# Editing a minibinder against Rickettsia XerD

The target is the tyrosine recombinase domain of XerD from Rickettsia bellii. Its binding site spans several helices and neighboring strands, with hydrophobic side chains bordered by charged ones.

Target sequence: KLPEILSIDDIKSLLEYCSQDISPEGARLNAMIHLLYASGLRVSELVSLKLSDILSNKVSREVKKIFSVLGKGNKERIIVINEPAINSLVKYLVVRDNFVNKTKPKNLIYLFPSSAAAGYMTRQNFAILLKSAALYAGLNPEHISPHVLRHSFASHLLEGGADLRVIQELLGHADISTTQIYTHLQTNHLKKALL

Starting minibinder, 80 residues: ENLDEPIDFEPEAGGSELSQWVASQMNSIYNTAKETAKELQAELDAADAGESDLSEEEKAKKRARLEGAKEIVRYMQENR

A model of the two together, with the target as the first chain:
Amino acid sequence: KLPEILSIDDIKSLLEYCSQDISPEGARLNAMIHLLYASGLRVSELVSLKLSDILSNKVSREVKKIFSVLGKGNKERIIVINEPAINSLVKYLVVRDNFVNKTKPKNLIYLFPSSAAAGYMTRQNFAILLKSAALYAGLNPEHISPHVLRHSFASHLLEGGADLRVIQELLGHADISTTQIYTHLQTNHLKKALL
Amino acid sequence: ENLDEPIDFEPEAGGSELSQWVASQMNSIYNTAKETAKELQAELDAADAGESDLSEEEKAKKRARLEGAKEIVRYMQENR
């Protein structure tokens, strides 16, 4: 079963709504959504990112345009992000300390720390926050999930003519659901051109 | 692949919002992968010449990242 994708307009509506919430929680969610849609990260990779993955060095603390994640099978792949994601991360980093539990120093290393057992925000909590933001942005929350955002990134690049091999490098080659979606989109493009 | 080759990914004529977004993303991906590959190659070359103290684990990570960046550049050059 192929997951649903969001239109560019839906993505813009979601991001516009999220940018209006200037609280620490709002800045965190805004950064997470921007980063997920910009990059092709899996939600498990997103929530477990470390500061050291994102920041260039301890002195400048500049947000990188490119970094690496370990994916399925311990295979590293590069992640490229865009300026809106970088800007959202810069804003979030100003308020990140609100989520650090000083009695649990292990969570200090994570980009999105929390009191959860692993030390970072859970995938379930992120999904709940995302669906709530979607509702208030005027979208149907039943159609919104972290997987749908990731899938929309890939589908939008493919629809715009990006090379499938580049998309596979960005998403990780072992993602079967992504492969199925690319095959479906390619078939639809061919049917559209012929009819 | 040629890490000095410029490519300008352009939106379709009449440019839809999707087309403009994709062109922007492709330019960002290409230029960032290209710049990163150059930086990683220089770091690894310096380490091989004895000019820095990278551990074997750190070298292995940088080589993997270099390979991934180079493959992205290569595919984008081939598909042009």

The binder's first helix runs from target I8 and H156, past L157, to I66 and V80. Its second helix lies against target R165, V166 and E169. All structures and binding changes here are computed predictions, not experimental observations. Each round edits the parent, meaning the best design so far.

## Round 1: T32W and A33K

Do T32W and A33K make predicted binding tighter, looser or the same? Tighter, and both carry forward.

On the first helix, T32 touches target K65, I66 and V80, whereas W32 rests on I78. Replacing the small A33 with lysine adds a salt bridge to target E169. The whole binder also shifts, so this round cannot credit either edit alone.

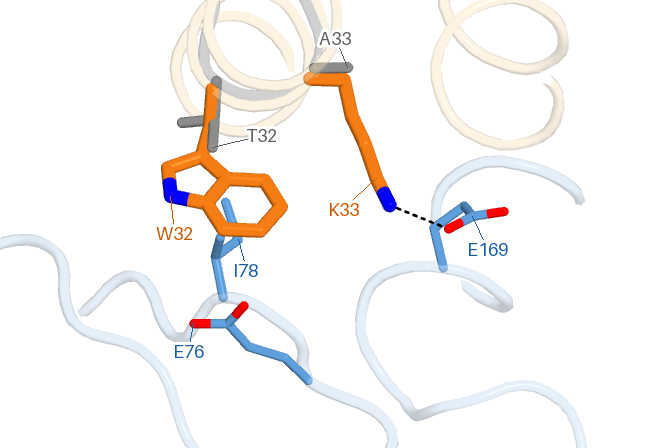
T32W and A33K near target E76, I78 and E169, with the old binder overlaid on the new pose (old side chains gray, new orange, target blue). Here and below, any dashes link polar atoms that lie close in one sampled model; the text goes by what most predictions agree on, which may be fewer bonds.

## Round 2: M26F

True or false: M26F favors predicted binding over the parent? False; it disfavors it, and the parent stays.

Binder M26 touches target V166, and phenylalanine also reaches A162 and D163. Elsewhere, binder R65 loses its salt bridge to target E76. The rigid ring may fit only at the expense of other contacts.

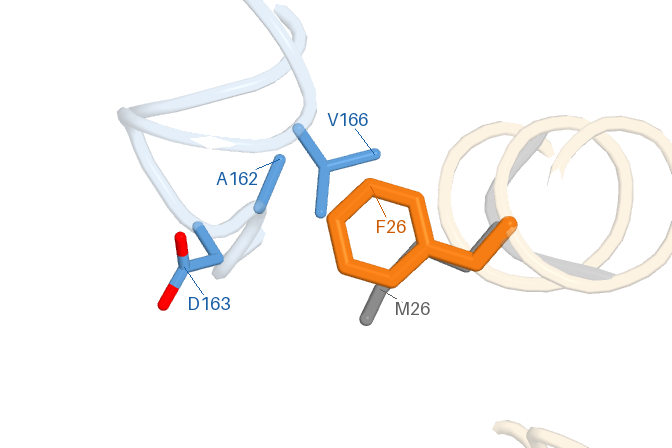
M26F beside target A162, D163 and V166.

## Round 3: W32F, G68R and I72M

Before W32F, G68R and I72M go on an order sheet, do they hurt predicted binding? No, they are essentially neutral, and the parent stays.

F32 keeps a ring on target I78 and adds I66. On the second helix, position 68 has no stable partner before or after, while M72 keeps target R165 and trades E169 for V166.

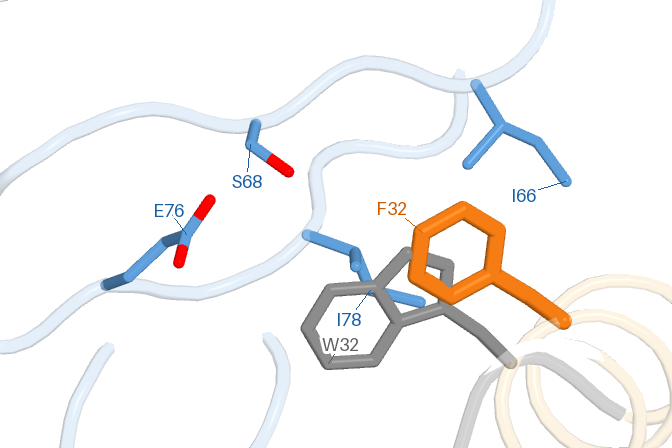
W32F with target I66, S68, E76 and I78.

## Round 4: Q25I, S28L and I72M

Are Q25I, S28L and I72M beneficial, detrimental or neutral? Strongly beneficial for predicted binding, making this the new parent.

I25 gives up glutamine's hydrogen bond to the target V80 backbone but stays against L157 and L170. L28 lies on target K65 and V80, where serine touches I66 and V80. M72 adds target V166. Since I72M also appears in neutral round 3, the likelier explanation is that positions 25 and 28 now cover hydrophobic surface with nonpolar side chains, though neither is tested alone.

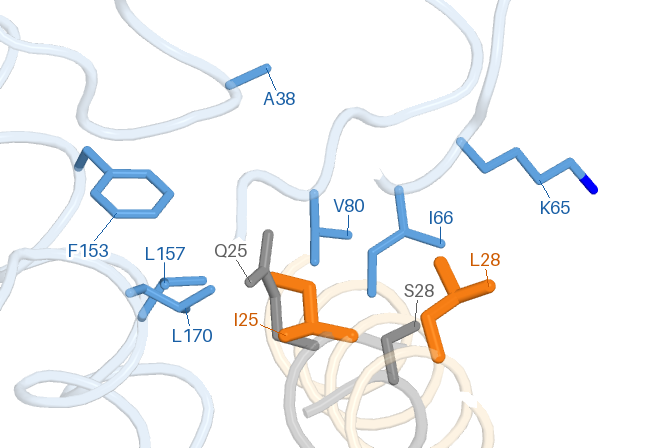
Q25I and S28L among target K65, I66, V80, L157 and L170.

## Round 5: M26K

What is the verdict on M26K: tighter, looser or the same? Slightly tighter in the model, so it is kept.

In this parent, M26 has no lasting target contact, and lysine only grazes V166. A salt bridge appears between binder E71 and target R165, but the local contacts do not explain the gain.

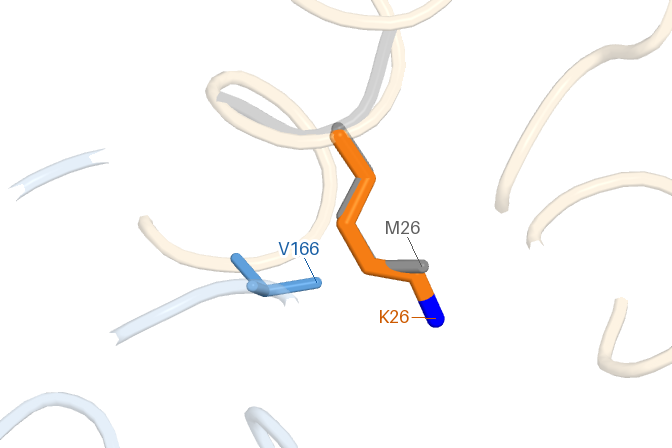
M26K near target V166.

## Round 6: E12N

True or false: E12N improves on the parent? False; predicted binding is about the same, and the edit is dropped.

Whether glutamate or asparagine, this binder loop residue only brushes target G160 and G161, so its charge probably matters little.

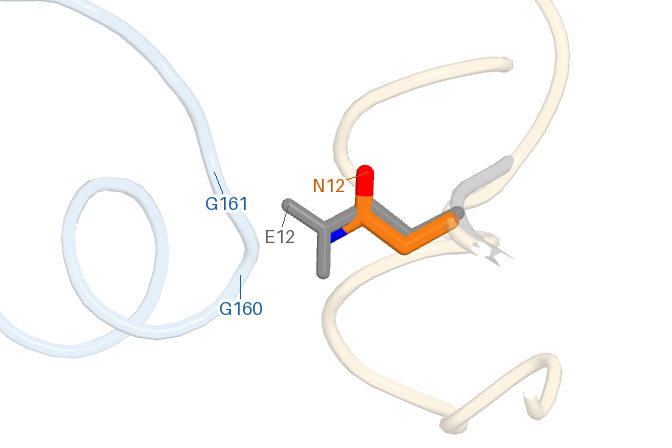
E12N near target G160 and G161.

## Round 7: L18T, V22S and M72W

Would ordering L18T, V22S and M72W mean giving up affinity? Yes, predicted binding suffers greatly, and the parent stays.

T18 keeps target I8 and H156 but loses E159. S22 exchanges valine's packing against target L157 for hydrogen bonds to the L157 and G160 backbone. W72 retains methionine's partners and adds a hydrogen bond to target E169. The new bonds may not repay the lost hydrophobic packing, although the bulky tryptophan could share the blame.

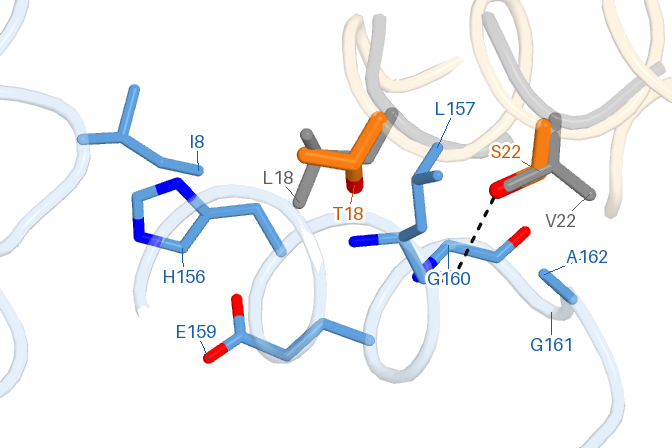
V22S and L18T with target I8, H156, L157, E159 and G160.

## Round 8: L18N and M72N

Which word fits L18N with M72N: beneficial, detrimental or neutral? Detrimental, by a large predicted margin. Neither is kept.

N18 hydrogen-bonds to the target H156 backbone but loses I8 and E159. N72 scarcely reaches target R165 and E169, and no longer meets V166. Short polar side chains appear to be poor substitutes for hydrophobic ones at one or both positions.

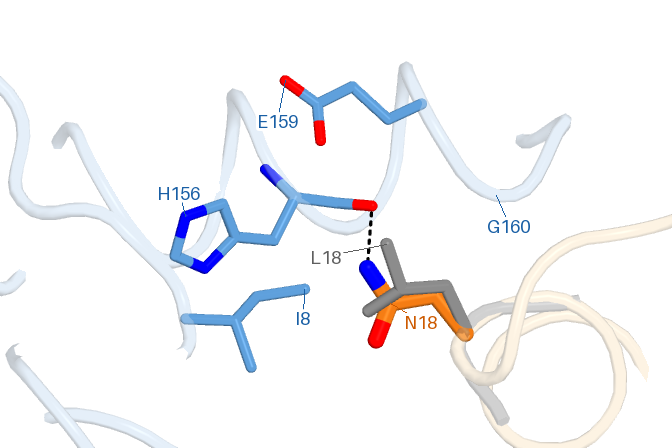
L18N with target I8, H156, E159 and G160.

## Round 9: K33R

Is binding tighter, looser or the same with K33R? About the same in the model, so lysine stays.

Arginine preserves the salt bridge to target E169 and adds another to E76, while binder E71 loses its bridge to target R165. Either positive side chain seems to serve here.

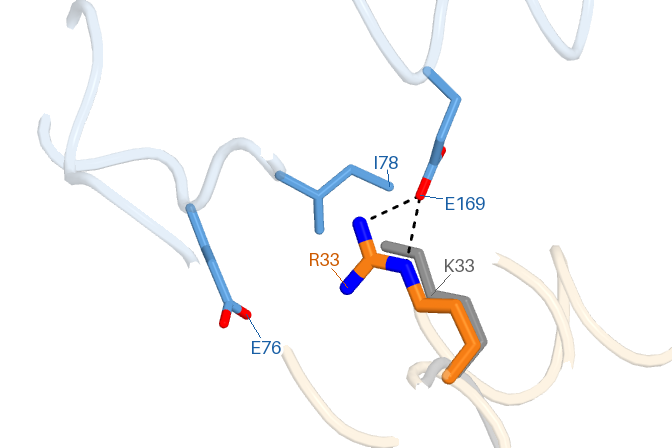
K33R with target E76, I78 and E169.

## Round 10: W32T

True or false: W32T favors binding? False; predicted binding is essentially unaffected, and the parent stays.

Tryptophan covers target I66, F67 and I78, while threonine touches only I66. The large ring is apparently dispensable in this parent, which suggests that A33K may be the more useful edit of round 1.

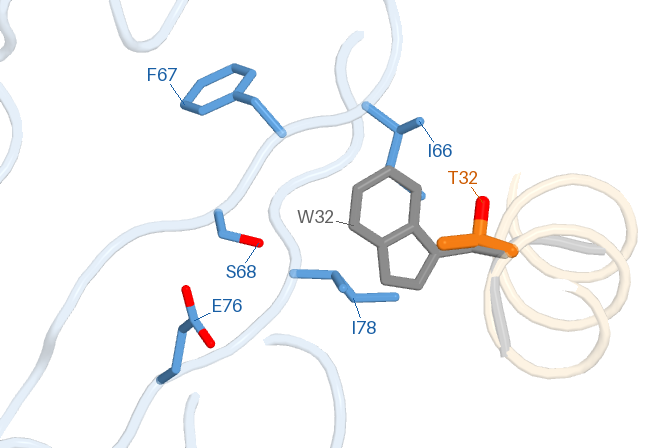
W32T with target I66, F67, S68, E76 and I78.

## Round 11: L18D and I25Q

Before ordering L18D with I25Q, should we expect harm? Yes, predicted binding falls sharply, and both are dropped.

D18 loses leucine's packing and puts a negative charge near target E159. Q25 touches target V80 instead of L157 and L170, and binder W21 loses target Y37 and A38. Charge repulsion and poorer hydrophobic packing plausibly both contribute.

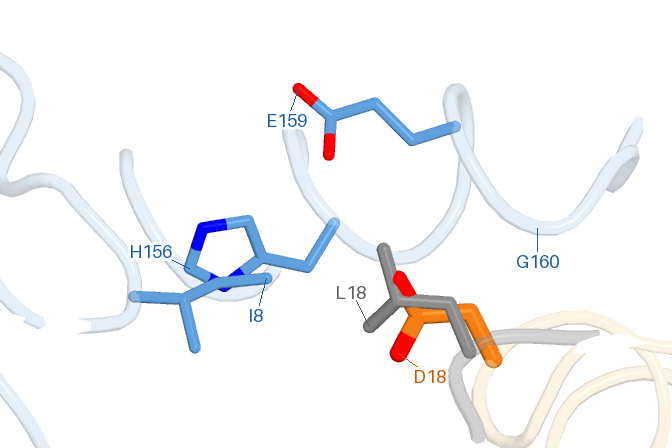
L18D with target I8, H156, E159 and G160.

## Round 12: K33V and E71R

Is K33V with E71R beneficial, detrimental or neutral? Detrimental to predicted binding, so the parent stays.

V33 loses the salt bridge to target E169 and only skims I78. E71R replaces an attraction to target R165 with a nearby like charge. Either change could account for the loss.

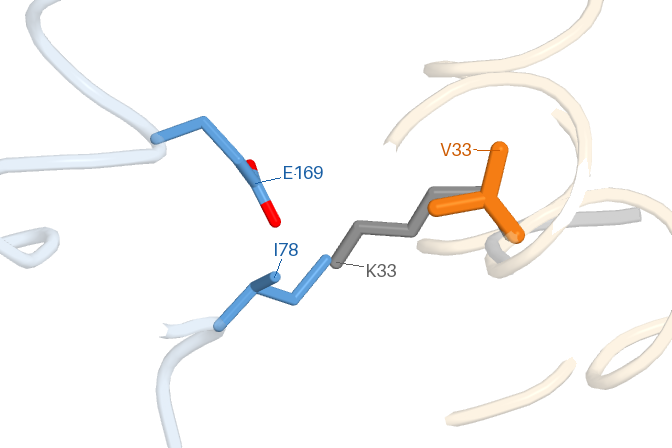
K33V near target I78 and E169.

## Round 13: P6D and K33V

Tighter, looser or the same with P6D and K33V? Looser, the model predicts, and neither carries forward.

Binder position 6 sits in a loop, with no stable target contact either way. Valine again removes the bridge to target E169, making K33V the likely cause.

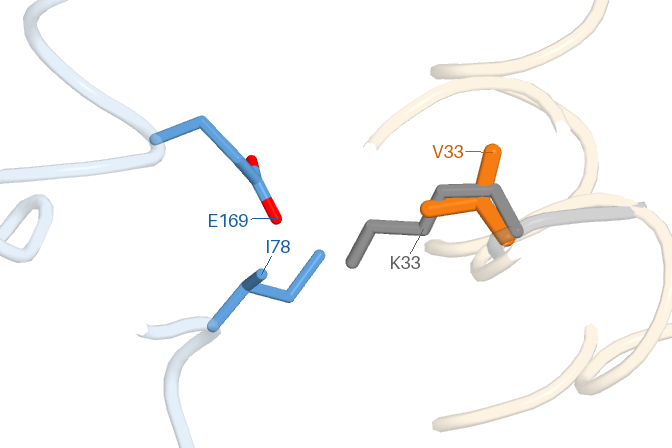
K33V beside target I78 and E169.

## Round 14: W32Y, R65K and E71R

True or false: W32Y, R65K and E71R together favor binding? False; predicted binding hardly changes, and the parent stays.

Y32 loses target F67 but keeps I66 and I78, and binder K65 preserves the salt bridge to target E76. R71 loses the bridge to target R165, this time with no close like charge. That bridge therefore looks optional.

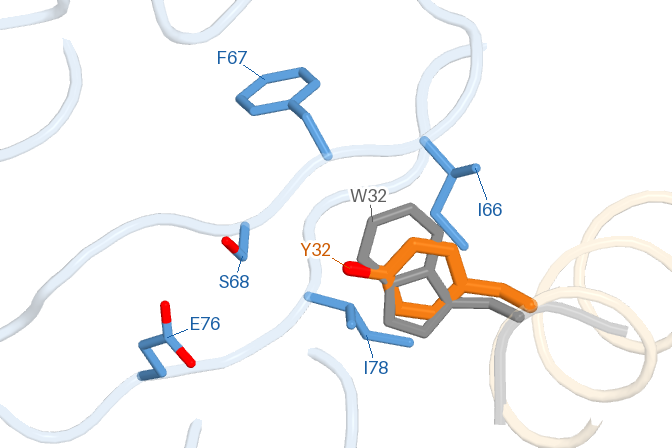
W32Y with target I66, F67, S68, E76 and I78.

## What this target wants

The best design is the one from round 5, carrying Q25I, M26K, S28L, T32W, A33K and I72M. It is predicted to bind far better than the start, with a confidently modelled interface.

Final sequence: ENLDEPIDFEPEAGGSELSQWVASIKNLIYNWKKETAKELQAELDAADAGESDLSEEEKAKKRARLEGAKEMVRYMQENR

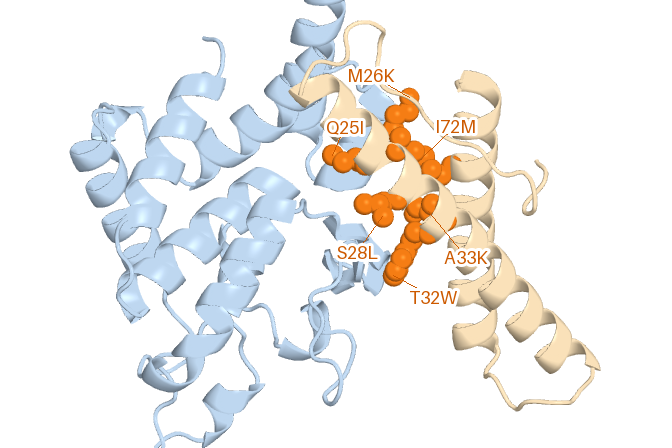
The final complex, with the target pale blue, the binder pale orange and side chains that differ from the start as orange spheres.

The predictions favor a hydrophobic face along the binder's first helix. L18, V22 and I25 cover the target helices around I8, H156, L157 and L170, while L28 reaches I66 and V80. Binder W21 and I29 complete this face, though neither is varied. On the second helix, M72 and the untested Y75 lie against target R165.

They also favor lysine or arginine at binder position 33, opposite target E169. Position 32 tolerates aromatic rings or threonine, and position 26 does slightly better with lysine than methionine.

The changes to avoid are phenylalanine at 26, probably valine at 33, and above all polar replacements on the hydrophobic face, even ones that add hydrogen bonds. Every large predicted loss includes a polar residue at 18, although always alongside other edits.